Engineer: The target is the pyridoxal phosphate homeostasis protein of Vibrio cholerae serotype O1: MRSIQQNIEHITAQIESAQQKCGRARSSVQLLAVSKTKPVEAILEATQAGQRYFGENYVQEGVDKIRYFAEHHPQLALEWHFIGPLQSNKTRLVAEHFDWVHTIDREKIALRLSEQRPVNMPPLQVLIQVNTSGEASKSGIEPQQLFTLAELISRLPNLTLRGLMSIPENVPDYPAQLAAFTQLAELQQQLAQKYPQIDTLSMGMSGDMQAAIEAGSTIVRIGTAIFGERDYSRNA

The starting nanobody is: QLQLVESGGGLVQAGGSMRLSCAASGTLGIPYMGWHRQAPGKQRELVAKINGEATYYDDSVKGRFTISRDNTKNTVYLQMNSLKVEDTAVYYCAAWLFMRRNELYWGQGTQVTVSS

Here is the predicted structure of the unmutated complex.
Amino acid sequence: MRSIQQNIEHITAQIESAQQKCGRARSSVQLLAVSKTKPVEAILEATQAGQRYFGENYVQEGVDKIRYFAEHHPQLALEWHFIGPLQSNKTRLVAEHFDWVHTIDREKIALRLSEQRPVNMPPLQVLIQVNTSGEASKSGIEPQQLFTLAELISRLPNLTLRGLMSIPENVPDYPAQLAAFTQLAELQQQLAQKYPQIDTLSMGMSGDMQAAIEAGSTIVRIGTAIFGERDYSRNA
Amino acid sequence: QLQLVESGGGLVQAGGSMRLSCAASGTLGIPYMGWHRQAPGKQRELVAKINGEATYYDDSVKGRFTISRDNTKNTVYLQMNSLKVEDTAVYYCAAWLFMRRNELYWGQGTQVTVSS
Repeated sequence: MRSIQQNIEHITAQIESAQQKCGRARSSVQLLAVSKTKPVEAILEATQAGQRYFGENYVQEGVDKIRYFAEHHPQLALEWHFIGPLQSNKTRLVAEHFDWVHTIDREKIALRLSEQRPVNMPPLQVLIQVNTSGEASKSGIEPQQLFTLAELISRLPNLTLRGLMSIPENVPDYPAQLAAFTQLAELQQQLAQKYPQIDTLSMGMSGDMQAAIEAGSTIVRIGTAIFGERDYSRNA
Repeated sequence: QLQLVESGGGLVQAGGSMRLSCAASGTLGIPYMGWHRQAPGKQRELVAKINGEATYYDDSVKGRFTISRDNTKNTVYLQMNSLKVEDTAVYYCAAWLFMRRNELYWGQGTQVTVSS
């Protein structure tokens, strides 16, 4: 049974190989460890392997973890990313505790996050989630709405728009994976012509990260391959 | 390493005007920048900040102070008009670097003294 440290080493080697195959520099892609449902002990083990970037899907669970590490391990300068669906009544907790939000998909959420971000904190780093699947039931905005939402966000003093995020359909076909990720990367290049701070493309998970890296991903989101399949969820 | 250098402080009569400048060196890009102030015996408070073209002002200075930026010089300004004795404080420039999000950089501060 591989340890969390061995899993991080293995995933890091896969990221390096994918970068090398498509001619990208070794530091092009950041590993985001998806820690939803994992106990603080598993996260602490990952930090001992050097991991500092964690993704959380559930607001209260994520906030509880952020508070735990701020209290018990303040020397660990961890960076917390909210990557789940965000309801308008939960925006205050996210704005007060997280460093990044990947899942902005509507005006109301962006407005509330900026209003609720403490003015003495750095601006919240945000990505717009784009629905590249063409299915209306999927999360994210339609690509046609991107520039309108980006312009709104650019006027908000407590948010900084850094780029885009997608969760395309999980398909085994590499050309289909690559096409979906390339669509998002092209949208980001268009956006970056107007907003030069756009530098972040959150796309790719264990099953499709090679295609995502070839298409230009800067963040891959990896959970089970780091923490294993065992569910340590705490029934408090 | 980011360095922030404030200038423009000094003594001014109530009702007067003053402009503070903060030049950033040792970094590239367009940092998120702001002005804070600290009166004797009080906590440091945010006065104004600029993020791209978005601006924020504390209610106590809204309408009297204007923050602006010259991106070609990597410099932010605070134009302070209609100064009051209550504006007397050490004024600090502050910045966050996007690549190093959990580091807040401060300048050394510049004294502004408003006399009645």

Where does it sit?

Analyst: Mostly on loops, around target Val119 to Pro123 and Arg155 to Thr160, with Asp99 nearby. All structures and outcomes here are computed predictions, untested by experiment. Each trial modifies the reference, the best design so far.

Engineer: Binder Pro31 in CDR1 has no stable contact, and Asn102 in CDR3 grazes target Ala77. Would P31Y with N102R mature affinity?

Analyst: No, predicted affinity stays about flat, so neither is kept. Tyr31 meets target Thr160, Arg162 and Gln197. Arg102 gains a salt bridge to target Asp99 while binder Arg101 loses its own, possibly an even trade.

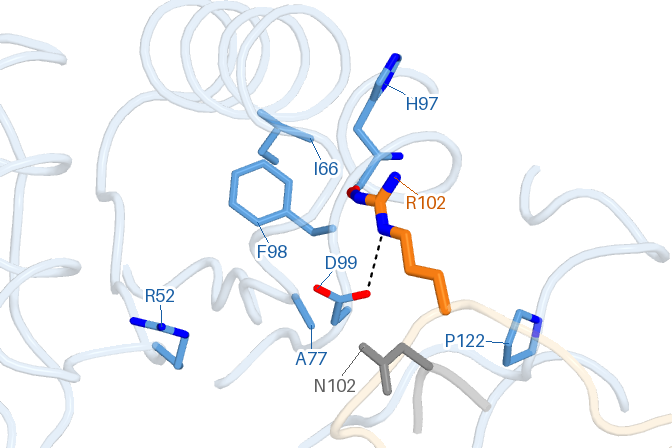
N102R near target His97 and Asp99, with the old side chain gray, the new orange and target residues blue. Throughout, dashed lines are the polar contacts of just the one model drawn; the description keeps to bonds found in a majority of the models.

Engineer: Binder Arg101 pairs with target Asp99, beside the lightly engaged binder Asn102. Does R101K with N102L improve complementarity?

Analyst: No, predicted binding worsens, with no reliable placement. Lysine keeps the charge, so charge alone seems insufficient, though either substitution could be responsible.

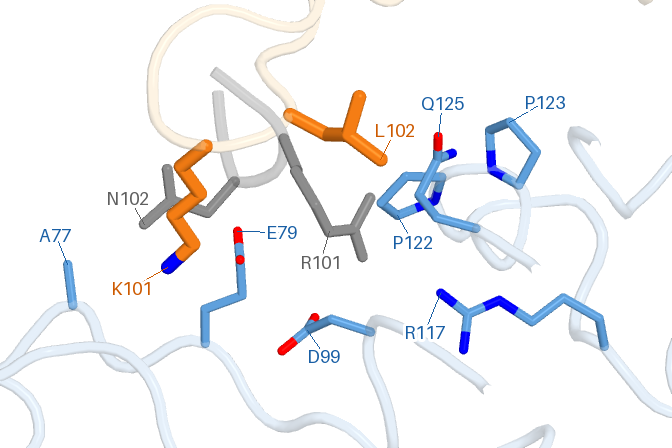
R101K and N102L near target Ala77 and Asp99.

Engineer: Binder Trp96 in CDR3 rests against target Met121 and Pro122. Is W96Y, with R101P removing that salt bridge, stronger, weaker or unchanged?

Analyst: Weaker, as modelled. The pose is uncertain, and the two effects cannot be separated.

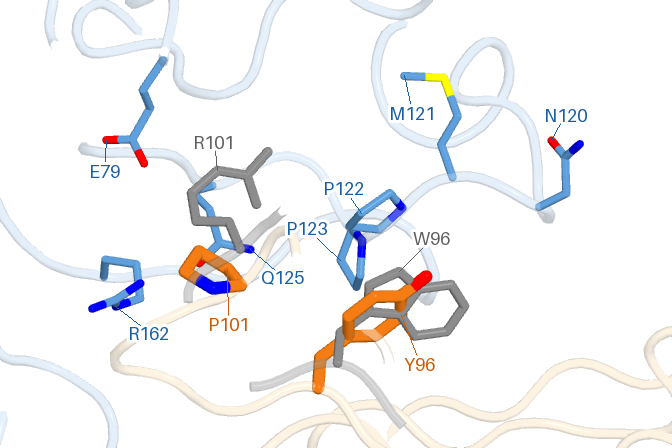
W96Y and R101P near target Met121 and Pro122.

Engineer: Would W96R alone, replacing the same ring, mature affinity?

Analyst: No, it erodes predicted affinity. No dependable pose emerges; this reference may need tryptophan's broad packing surface.

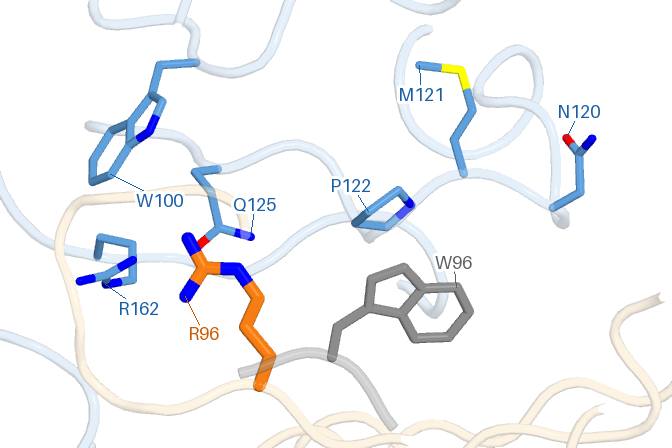
W96R near target Asn120, Met121 and Pro122.

Engineer: Does R101P with N102R improve the fit where the old residues meet target Asp99 and Ala77?

Analyst: Yes, predicted binding improves, and this becomes the reference. In a shifted pose, Pro101 lies against target Pro122. Arg102 takes over the salt bridge to target Asp99, touches Ala77 and hydrogen-bonds to the Leu78 backbone. Proline may stiffen CDR3 and position the arginine.

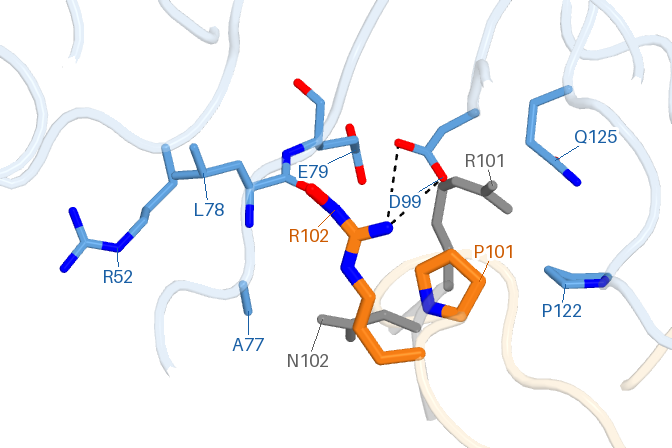
R101P and N102R near target Leu78, Asp99 and Pro122.

Engineer: Binder Asn51 in CDR2 touches target Pro123 and hydrogen-bonds to Thr160 and the backbone of Pro157 and Leu159. Binder Phe98 in CDR3 covers target Gln125, Thr160 and Arg162. How would you classify N51K with F98E?

Analyst: As a far weaker predicted binder, with no trustworthy pose. Losing either the hydrogen bonds or the aromatic packing could explain it.

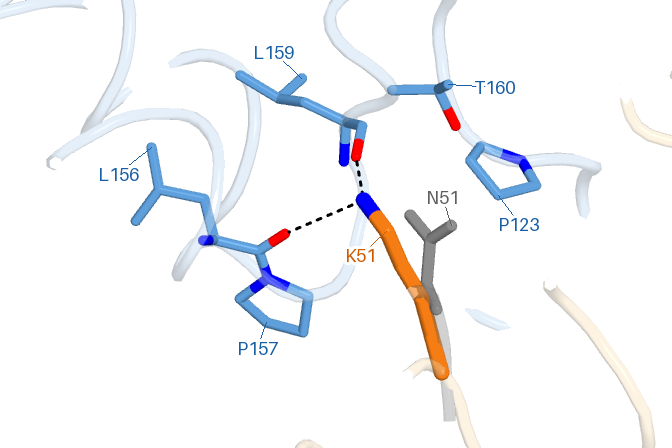
N51K near target Pro157, Leu159 and Thr160.

Engineer: Binder Arg102 engages target Ala77, Leu78 and Asp99. Is R102L affinity-maturing?

Analyst: No, expected affinity falls. Leu102 settles against target Pro122 and Gln125 but cannot form a salt bridge. The pose moves, and binder Asn51 loses its bond to target Thr160; both losses may matter.

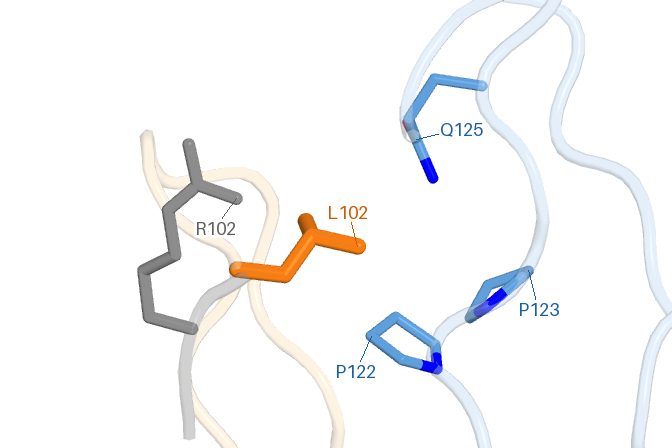
R102L near target Pro122 and Gln125, with the old binder overlaid on the new pose.

Engineer: Binder Arg100 in CDR3 has no lasting contact. Does R100S improve complementarity?

Analyst: No, modelled binding worsens. Ser100 hydrogen-bonds to target Glu79, but the binder shifts, taking its Tyr32 off target Pro123 and bringing its Glu53 near target Glu151. Lost packing and charge repulsion may outweigh the new bond.

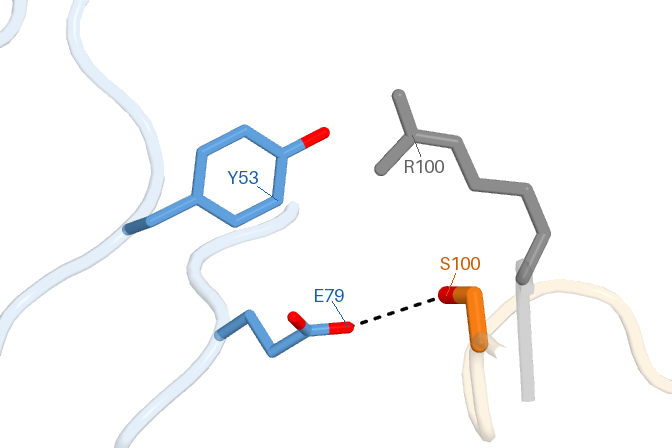
R100S near target Tyr53 and Glu79.

Engineer: Back to binder Asn51, bonded to target Pro157, Leu159 and Thr160. Sort N51L: stronger, weaker or no change?

Analyst: Far weaker in the prediction, with no settled placement. Leucine is similar in size, but its side chain cannot hydrogen-bond, which suggests the amide matters.

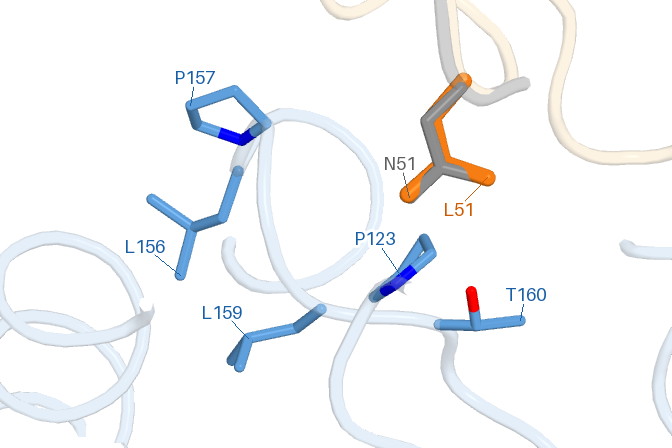
N51L near target Pro157, Leu159 and Thr160.

Engineer: Would N51T, at those same contacts, mature affinity?

Analyst: No, predicted affinity drops sharply, and the pose is unresolved. Threonine is polar, but probably too short to reproduce the amide's bonds.

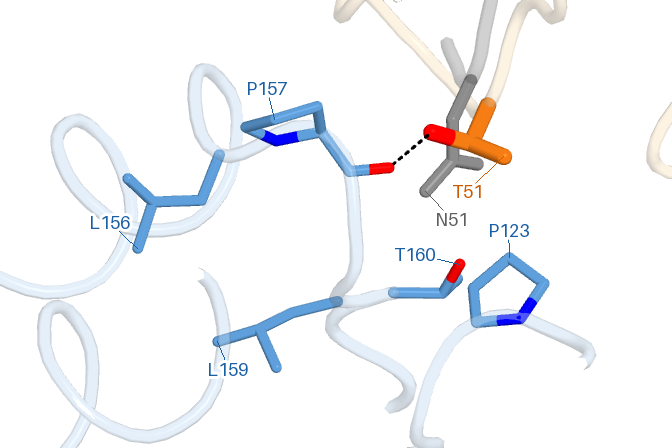
N51T near target Pro157, Leu159 and Thr160.

Engineer: Binder Asn51 and Phe98 both contact target Thr160. Does N51L with F98L fit better?

Analyst: No, computed binding is far worse, without a reliable pose. N51L alone already costs heavily, so this says little about F98L.

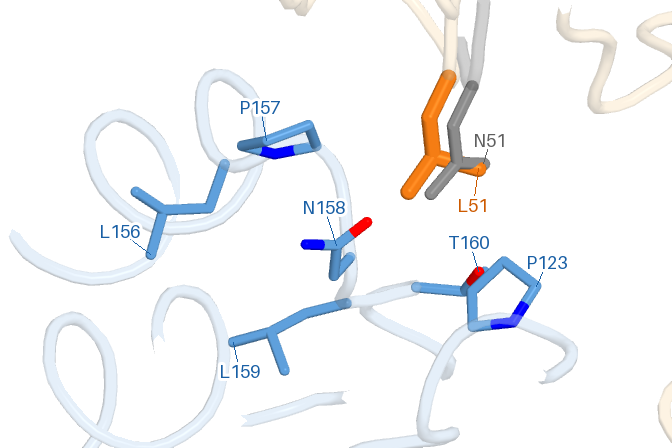
N51L near target Pro123, Asn158 and Thr160.

Engineer: Binder Pro101 touches target Pro122, and binder Arg102 pairs with target Asp99. Which bin takes P101W with R102L?

Analyst: Far weaker predicted binding. With placement uncertain, I can only infer that a bulky ring replacing proline disturbs the loop, compounding the lost charge.

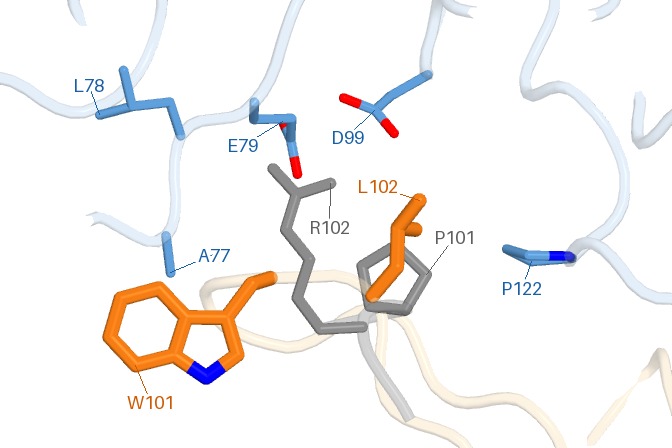
P101W and R102L near target Asp99 and Pro122.

Engineer: Binder Tyr32 in CDR1 leans on target Pro123. Would Y32W mature affinity alongside R102L, which again removes the salt bridge?

Analyst: Yes, predicted affinity rises, and both enter the reference. The pose shifts: Trp32 spans target Pro123 and Pro157 and hydrogen-bonds to Thr160, while Leu102 meets target Pro122 and Gln125. Since R102L alone does worse, the larger ring probably supplies the gain.

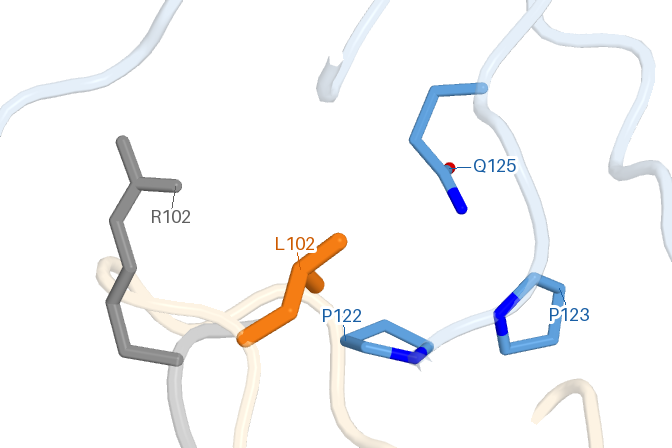
R102L near target Pro122, Pro123 and Gln125, with the old binder overlaid on the new pose.

Engineer: Binder Trp96 now covers target Met121 to Pro123, and binder Leu102 touches target Pro122 and Gln125. Does W96R with L102R improve complementarity?

Analyst: Yes, modelled binding improves, and both are kept. Arg96 touches target Pro122 and bonds to the Asn120 backbone. Arg102 regains target Asp99 and bonds to the Ala77 and Leu78 backbone. As the pose shifts, binder Asn51 recovers its backbone bonds, while binder Trp32 leaves target Pro157 and Thr160. W96R hurts the starting design, so either its effect depends on context or Arg102 compensates.

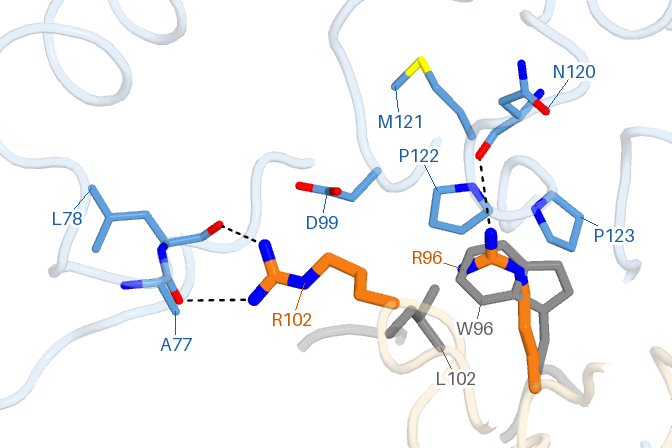
W96R and L102R near target Asp99, Asn120 and Pro122.

Engineer: Binder Pro31 still lacks a steady partner. Is P31Y alone stronger, weaker or unchanged?

Analyst: Stronger, as predicted, and it joins the reference. Tyr31 lies against target Thr160 and Gln197 and hydrogen-bonds to the latter, probably reaching surface that proline cannot.

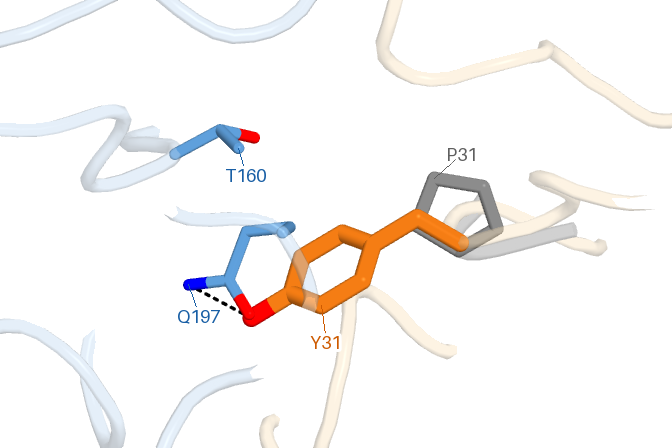
P31Y near target Thr160 and Gln197.

Engineer: Binder Ala54 in CDR2 nestles against target Arg155, Leu156 and Pro157, and binder Asn51 holds its hydrogen bonds. Would N51T with A54S mature affinity?

Analyst: No, predicted affinity erodes badly, leaving no credible pose. N51T could account for that alone, so serine's effect is unknown.

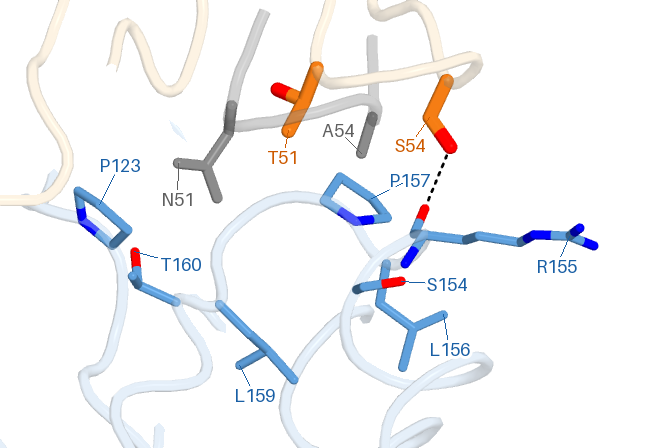
N51T and A54S near target Arg155, Pro157 and Thr160.

Engineer: Which design is best overall?

Analyst: The one carrying P31Y, Y32W, W96R, R101P and N102R. It has a confidently modelled interface and far better predicted binding than the start: QLQLVESGGGLVQAGGSMRLSCAASGTLGIYWMGWHRQAPGKQRELVAKINGEATYYDDSVKGRFTISRDNTKNTVYLQMNSLKVEDTAVYYCAARLFMRPRELYWGQGTQVTVSS

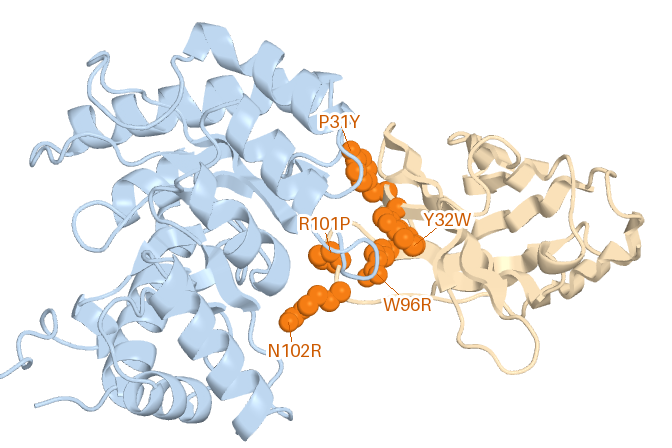
The final complex, target pale blue and binder pale orange, with side chains that differ from the start as orange spheres.

Engineer: What does this target want from a binder?

Analyst: The predictions favor asparagine at binder position 51, bonding to target Pro157, Leu159 and Thr160. Around it they favor aromatics: Tyr31 on target Gln197, Trp32 on target Pro123 and the retained Phe98 on target Arg162. Binder Leu46 and Tyr56 cover target Val119, and binder Lys49 bonds to target Asn158, though none is varied.

In CDR3 they favor Pro101 with Arg102. In the final model that arginine contacts target Leu78 and Glu79 rather than Asp99, so its value may go beyond one salt bridge. Arg96 is supported only in combination.

They disfavor leucine or threonine at binder position 51, serine at 100, and leucine at 102 as a lone substitution. A new contact can come with a shift that costs others, so judge the whole interface.